The site on this bacterial HIT family protein posed a mixed chemical problem. An exposed strand edge offered backbone groups for hydrogen bonding, while the neighboring helix and loops set nonpolar side chains among charged residues and histidines. A binder had to cover the nonpolar surface without depriving the polar groups of partners.

Target sequence: MHTLVIAKRHVTDYFDLYQPELNAIQSMLKAQREQILAEDPAVRGFNVGINAGTDAGQTIFHVHVHLIPRREYDVADPRGGVRGVIPEKQKY

Starting 88-residue minibinder: MDAELRRKIRRIARELKPRMVINEYVAMLGKPMAEFRRYLRELRRERGKERWTREELLEILAEFREVVFGPLNESAEGIILTMLEALQ

Predicted starting complex, target first:
């Protein structure tokens, strides 16, 4: 189950978050990861990601963090992980 | 938005609110939001619709937000709206 954690304050850039906001994001991500692992034994991995800035694909200028559960063979070859946002660089 | 749809949206929102994970800094869009999306798909099918329009989702979200989140800035609402549209 793909989860979003969104900031309540209007803040565009992940790097402008305050420490209490970062702490809250981390706490929610950890709790959600544990819940997903407990409920779905097929999930054994996660990607965590943000799009910071237009050139990285940010289209809504409000911080949100993605938690993406991964399952065995949900893609043909998952190696490289987040490097695959630039497909030609996924494997190096 | 007709009165029946409004009542159904507000009802599911009240049922999901206690399970939403929200604090003073952040809100998590997790399993309760996935259940809300599933419910919206069921309502859409009952009405013979292939998709909700963005305008319809905006009205639906306004009702849901009033119950669950209260005041919410426009950009945060935009994230939720975009998710509802993309994952319907």
């Amino acid at each position: 189950m793909h989860t979003l954690v969104i900031a309540k304050r209007h803040v565009t850039d992940y790097f402008d978050l305050y420490q209490p906001e970062l702490n809250a994001i981390q706490s929610m991500l950890k709790a959600q990861r544990e819940q997903i692992l407990a409920e779905d034994p097929a999930v054994r991995g996660f990607n965590v990601g943000i799009n910071a800035g237009t050139d990285a694909g940010q289209t809504i200028f409000h911080v949100h963090v993605h938690l993406i559960p991964r399952r065995e063979y949900d893609v043909a070859d998952p190696r490289g992980g987040v490097r695959g946002v630039i497909p030609e660089k996924q494997k190096y | 938005m007709d009165a029946e749809l409004r009542r159904k949206i507000r009802r599911i929102a009240r049922e999901l609110k206690p399970r939403m994970v929200i604090n003073e800094y952040v809100a998590m869009l997790g399993k309760p939001m996935a259940e809300f999306r599933r419910y919206l798909r069921e309502l859409r099918r009952e009405r013979g619709k292939e998709r909700w329009t963005r305008e319809e989702l905006l009205e639906i979200l306004a009702e849901f937000r009033e119950v669950v989140f209260g005041p919410l800035n426009e950009s945060a609402e935009g994230i939720i709206l975009t998710m509802l549209e993309a994952l319907q």

Binding changes were judged from predicted structures, and neither structures nor outcomes were measured in the lab. At the start, the binder's strand (positions 26 to 29) paired with the target's strand at L4 and I6, the loop before it met target K8, and the binder's fourth helix lay against target I6, I60, H62 and H64. Each trial was made on the best design so far, called the template, and compared with it. Residues are the binder's unless assigned to the target.

## Trial 1: positions 25 and 26

The mutations were Y to F at position 25 and V to S at position 26. Y25 had a backbone hydrogen bond to target K8 and touched target P20, E21 and A24, while V26 sat among target V5, I6, A24, I25 and M28. The design ranked far worse, and no reliable binding arrangement emerged. A small polar serine probably suited that nonpolar patch poorly, although the loss of the tyrosine hydroxyl may have contributed.

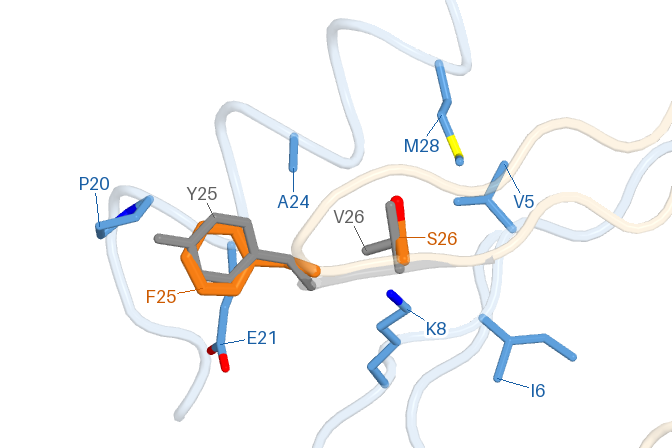
V to S at position 26 and Y to F at position 25 (old side chains gray, new orange), with target V5, I6, E21 and A24 among the blue residues. The close-ups each come from a single predicted structure, whose polar contacts are dashed; only those that persist from model to model count as bonds in the text.

## Trial 2: positions 26 and 76

V to E at position 26, in the same nonpolar patch, accompanied A to L at position 76, which had rested on target H62. The pair came out behind in the prediction. E26 kept the valine's neighbors and reached target E21, plausibly a costly setting for a carboxylate. L76 found no lasting contact, and the hydrogen bonds from N73 and S75 to the target disappeared.

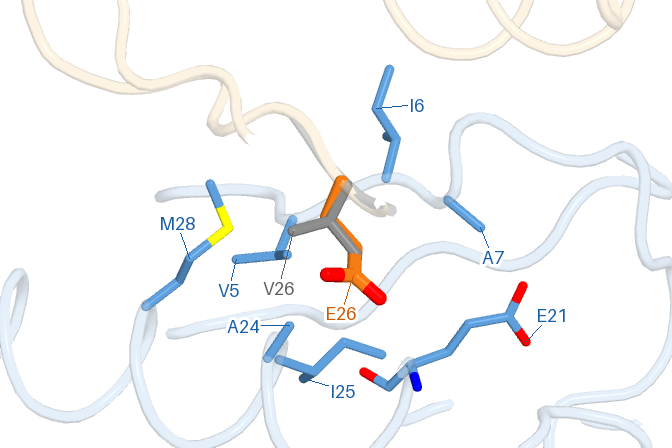
V to E at position 26, with target V5, I6, E21, A24, I25 and M28.

## Trial 3: positions 22 and 27

I to T at position 22 altered a loop residue lying against target K8, and A to G at position 27 altered one whose backbone paired with target I6. The modelled interface deteriorated. G27 preserved the pairing, but T22 only grazed target K8 and M28, and V21, A76 and I80 lost contacts. Reduced nonpolar surface and a more flexible strand were both possible causes.

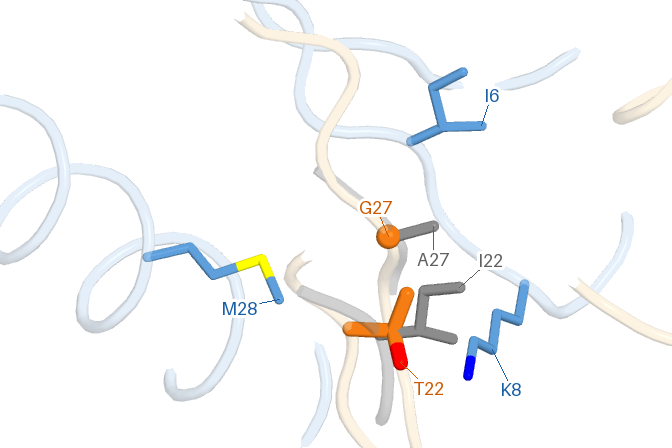
A to G at position 27 and I to T at position 22, with target I6, K8 and M28.

## Trial 4: positions 28 and 76

This trial combined M to S at position 28 with A to T at position 76. The methionine had stretched across target T3, M28 and Q32, and the alanine had touched target H62. Predicted affinity decreased sharply, and the binder could not be placed with confidence. Serine was probably too short to span that surface, and the branched threonine may also have fitted poorly.

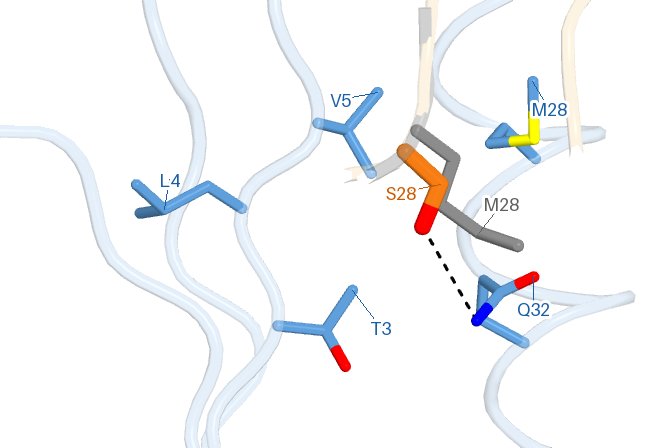
M to S at position 28, with target T3, M28 and Q32.

## Trial 5: positions 23 and 31

The mutations were N to Y at position 23, whose backbone bonded to target K8, and K to F at position 31, which touched target M1 and formed a salt bridge with target E39. The design fell far behind in the prediction, with no dependable model of the complex. Phenylalanine could not replace the charge pair, and tyrosine may have disturbed the loop.

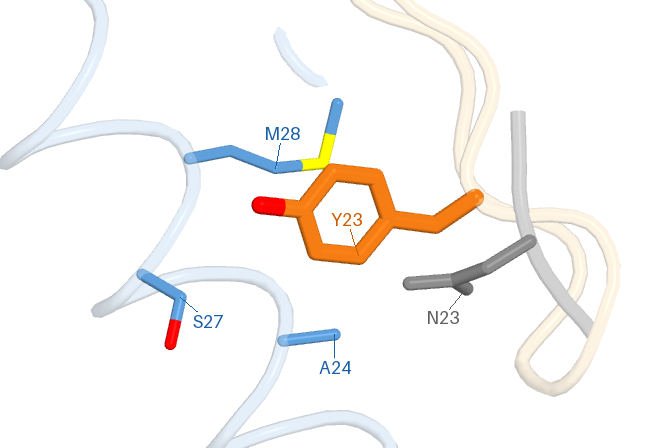
N to Y at position 23, with target A24, S27 and M28.

## Trial 6: positions 25 and 82

Y to N at position 25 removed the ring lying on target P20, E21 and A24. T to I at position 82 changed a helix residue that touched only target I60. The modelled interface improved, and this design became the template. N25 retained the backbone bond to target K8 and contact with target E21, while I82 reached target I6, I60, H62 and H64. Fuller nonpolar packing by the helix was a plausible explanation, though neither mutation was tested alone.

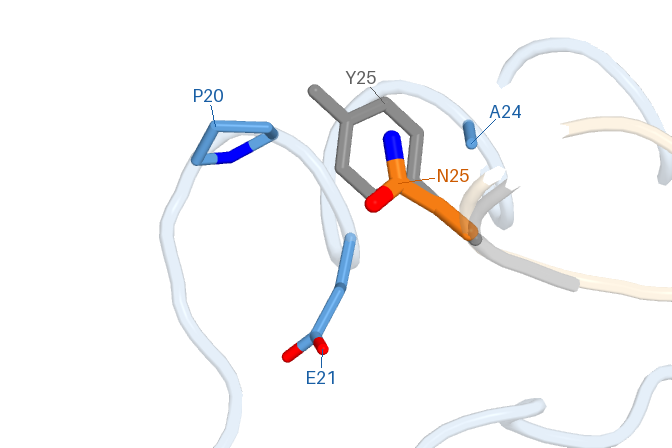
Y to N at position 25, with target P20, E21 and A24.

## Trial 7: positions 31 and 73

K to E at position 31 was paired with N to T at position 73. In this comparison, K31 only brushed target E39 and N73 had no persistent contact. The variant was expected to be a much weaker binder. E31 made no stable contact, and T73 skimmed target K8, H10 and H62. Repulsion from target E39 may have mattered, but such sparse contacts hardly explained so large a drop.

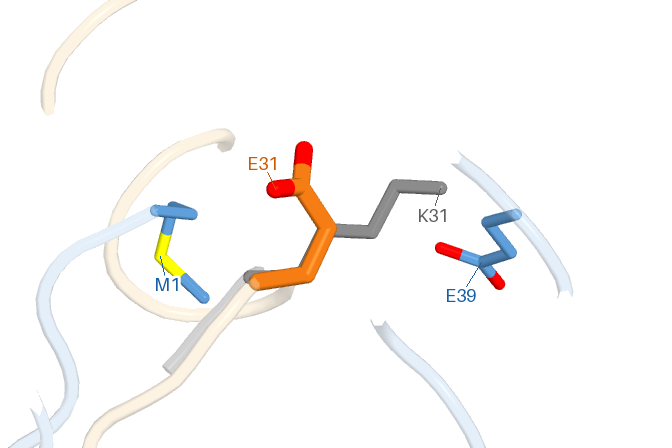
K to E at position 31, with target M1 and E39.

## Trial 8: positions 24 and 27

E to A at position 24 shortened a residue at the fringe of target K8, and A to H at position 27 enlarged one that paired with and rested on target I6. The design ranked far worse. A24 remained peripheral. H27 kept the backbone bond but lay on target K8 instead of I6, and I22, N23 and F69 all lost their contacts with that lysine. The polar ring may have unsettled the packing there.

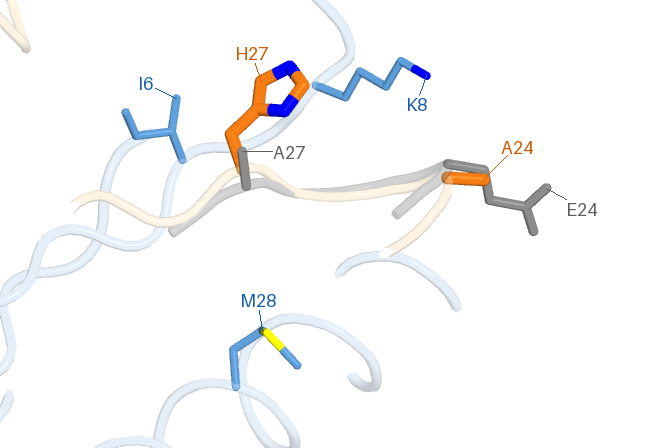
A to H at position 27 and E to A at position 24, with target I6, K8 and M28.

## Trial 9: positions 28 and 29

The strand received M to L at position 28, which touched target T3 and Q32, and L to I at position 29, which paired with target L4 and lay against target L4 and I6. Predicted affinity decreased greatly. Both new residues kept these contacts, and L28 added target M28, but V21, I22 and V26 each lost one. Altered branching may have shifted the strand's fit despite the similar chemistry.

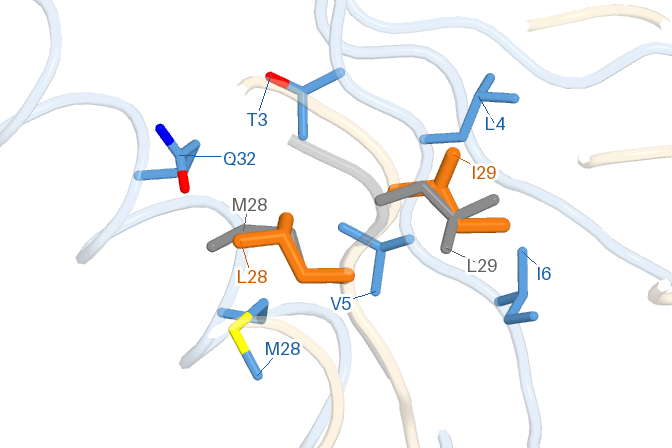
M to L at position 28 and L to I at position 29, with target T3, L4, I6, M28 and Q32.

## Trial 10: positions 28 and 69

M to F at position 28, over target T3 and Q32, came with F to E at position 69, a helix residue touching target K8. The modelled interface deteriorated severely. F28 added target M28 and E69 formed a salt bridge with target K8, but N23 lost its backbone bond, and A27 and I79 lost contact with target I6. The new charge pair apparently could not offset a rigid ring at 28, the loss of one at 69, or both.

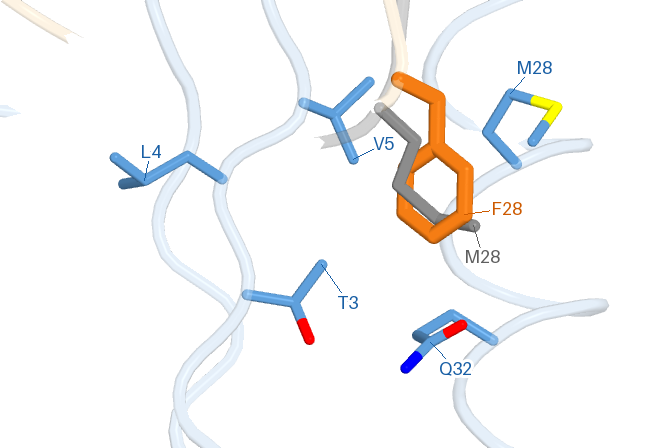
M to F at position 28, with target T3, M28 and Q32.

## Trial 11: positions 23 and 27

The mutations were N to T at position 23, whose backbone bonded to target K8, and A to F at position 27, which paired with and touched target I6. This design came out ahead in the prediction and became the template. Both backbone bonds persisted, and F27 covered target I6 and K8, while F69 lost contact with that lysine. A nonpolar ring likely suited the isoleucine and the lysine's hydrocarbon stem, though the threonine may have shared in the gain.

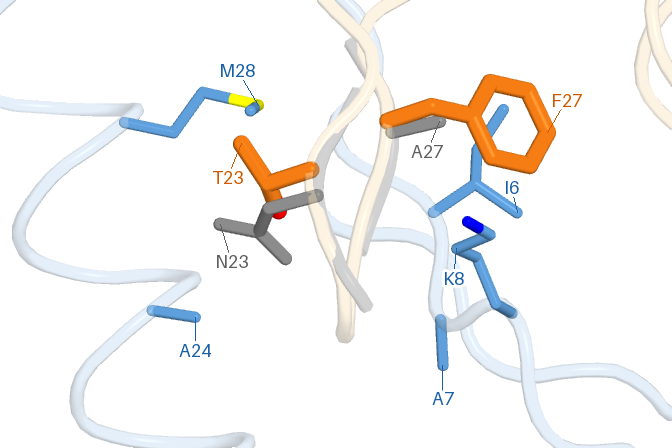
A to F at position 27 and N to T at position 23, with target I6, A7 and K8.

## Trial 12: positions 29 and 78

L to I at position 29, on target L4 and I6, was combined with G to D at position 78, which grazed target I60 and H62. The variant ranked far worse. I29 kept its backbone bond but lost side-chain contact with target L4. D78 hydrogen-bonded to target H10 and touched target H62. Both designs containing I29 had fallen far, which cast suspicion on the isoleucine without isolating it.

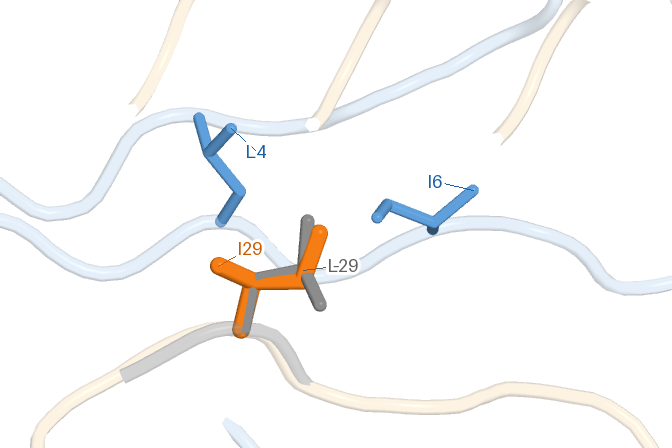
L to I at position 29, with target L4 and I6.

## Trial 13: positions 24 and 31

This trial made E to I at position 24, at the edge of target K8, and K to Y at position 31, which here touched target M1 and formed a salt bridge with target E39. A much weaker binder was predicted. I24 stayed marginal, whereas Y31 spread over target M1, Q32, Q35, I36 and E39. On the helix, S75 gained hydrogen bonds, but L81 and I82 lost packing. Wider contact seemingly could not replace the positive charge, although losing E24 may also have hurt.

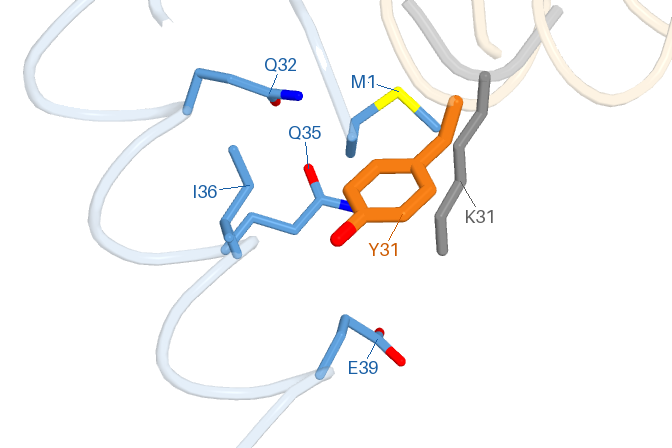
K to Y at position 31, with target M1, Q32, Q35, I36 and E39.

## Trial 14: positions 26 and 75

V to P at position 26 replaced the residue set among target V5, I6, A24 and M28. S to N at position 75 replaced one hydrogen-bonded to the backbone of target K8 and H10. The design came out far behind in the prediction, without a credible docked structure. Proline lacks an amide hydrogen and probably distorted the strand, while asparagine may have been too long for the serine's bonds.

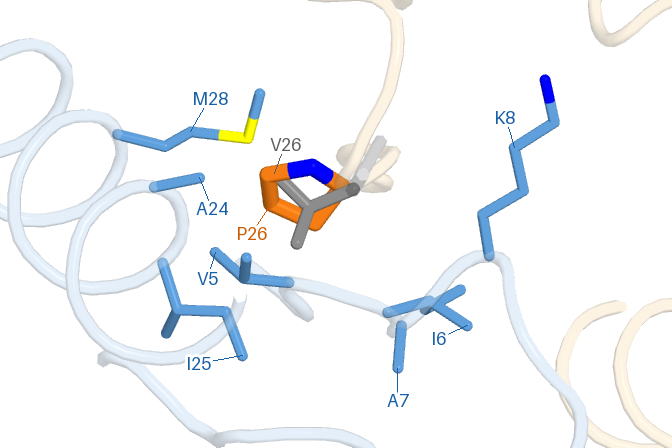
V to P at position 26, with target V5, I6, A24 and M28.

## Trial 15: positions 27 and 82

The mutations were F to Y at position 27, over target I6 and K8, and I to R at position 82, against target I6, I60, H62 and H64. Predicted affinity decreased steeply. Y27 reproduced the phenylalanine's contacts. R82 hydrogen-bonded to target T59 and H64 but packed only against target I60, which L81 and E85 no longer touched. Lost nonpolar packing along the helix was the likelier cause, though a cost from the added hydroxyl was not excluded.

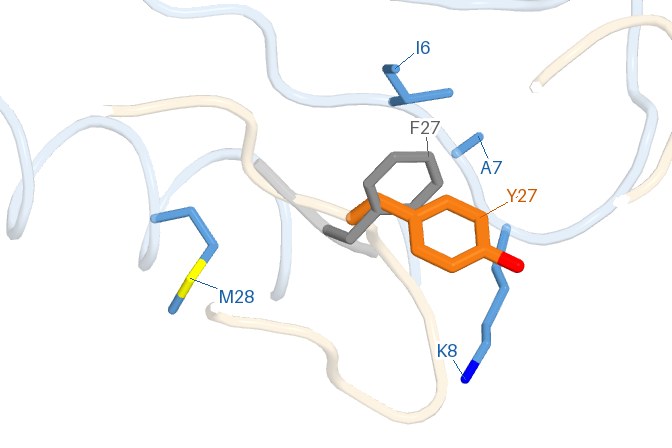
F to Y at position 27, with target I6, A7, K8 and M28.

## Trial 16: positions 21 and 32

V to K at position 21 changed a loop residue that just reached target M28, and P to D at position 32 changed a helix residue with no consistent target contact. The variant was expected to be a stronger binder and became the template. K21 hydrogen-bonded to target Q35, and D32 stayed clear of the target. The longer side chain may have helped by reaching a polar partner, but an effect of D32 on the binder's own helix was also possible.

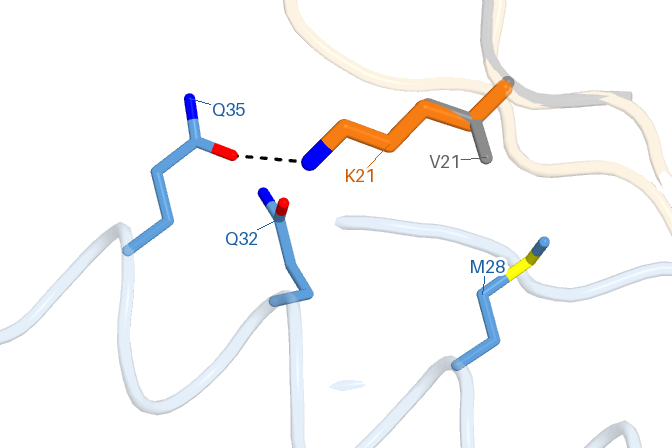
V to K at position 21, with target M28, Q32 and Q35.

## Trial 17: positions 24 and 27

E to N at position 24, which only skirted target K8, accompanied F to L at position 27, which covered target I6 and K8. The design ranked worse. N24 remained at the margin, and L27 kept its backbone bond and packing with target I6 but no longer touched target K8. Leucine probably covered too little, although the lost negative charge near the lysine could have contributed.

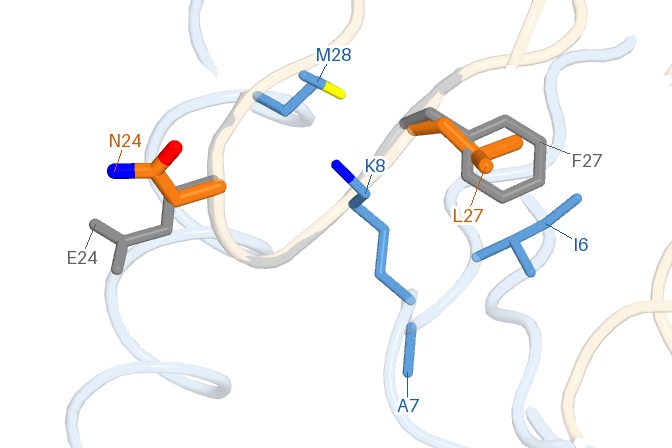
F to L at position 27 and E to N at position 24, with target I6, A7 and K8.

## Trial 18: positions 25 and 28

N to D at position 25, which bonded to target K8 and touched target E21, was paired with M to K at position 28, across target T3, M28 and Q32. Predicted affinity was essentially unchanged, and the template was retained. D25 kept both contacts despite the like charge of target E21, and K28 matched the methionine's contacts. Lysine's long, unbranched chain plausibly imitated methionine, though opposing effects of the two mutations could have cancelled.

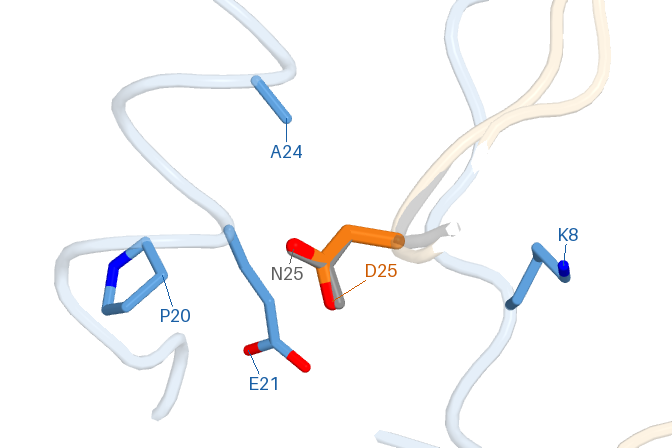
N to D at position 25, with target K8, P20, E21 and A24.

## Trial 19: positions 22 and 27

The mutations were I to T at position 22, by now in only slight contact with target K8, and F to L at position 27, on target I6 and K8. The modelled interface deteriorated. T22 gained a hydrogen bond to target K8, but L27 again failed to reach that lysine, and V26 lost contact with target I6. The repeat supported a preference for phenylalanine, although T22 had also appeared in an earlier losing design.

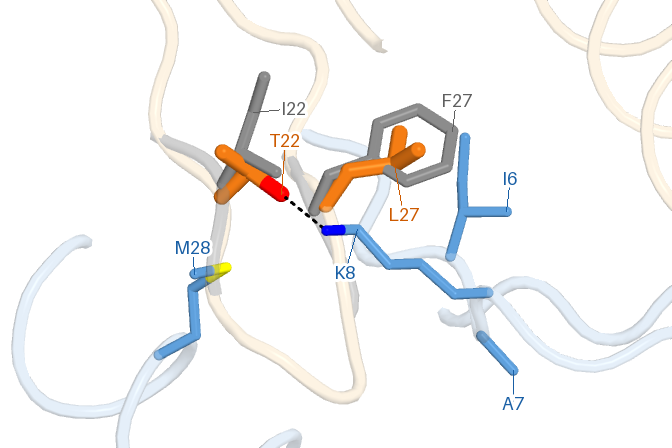
F to L at position 27 and I to T at position 22, with target I6, A7 and K8.

## The final design and the target's preferences

The best design was that of trial 16, which carried K21, T23, N25, F27, D32 and I82. It ranked far better than the start, and its interface was predicted with confidence.

Final sequence: MDAELRRKIRRIARELKPRMKITENVFMLGKDMAEFRRYLRELRRERGKERWTREELLEILAEFREVVFGPLNESAEGIILIMLEALQ

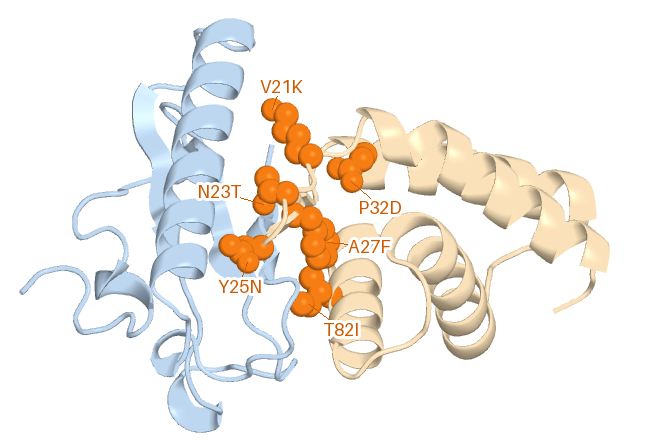
The final complex, with the target pale blue, the binder pale orange and the side chains that differ from the start as orange spheres.

Because mutations always came in pairs, preferences at single positions remained inferences. The predictions favored a binder whose backbone bonded to target K8 through positions 23 and 25, to target I6 through 27, and to target L4 through 29. Along the strand, they favored valine at 26 for the nonpolar patch, phenylalanine at 27 over target I6 and K8, a long unbranched side chain at 28, and leucine at 29.

On the helix, they favored isoleucine at 82 against target I6, I60, H62 and H64, with a small hydrogen-bonding serine at 75 and alanine at 76. Around this core, they favored compact polar residues at 23 and 25, and lysines at 21 and 31 facing target Q35 and E39.

The predictions disfavored designs with polar residues or proline at 26, glycine, leucine or a polar ring at 27, short, branched or aromatic residues at 28, isoleucine at 29, arginine at 82, or replacements for I22, E24 or K31. New hydrogen bonds and salt bridges did not rescue designs in which the existing packing was lost.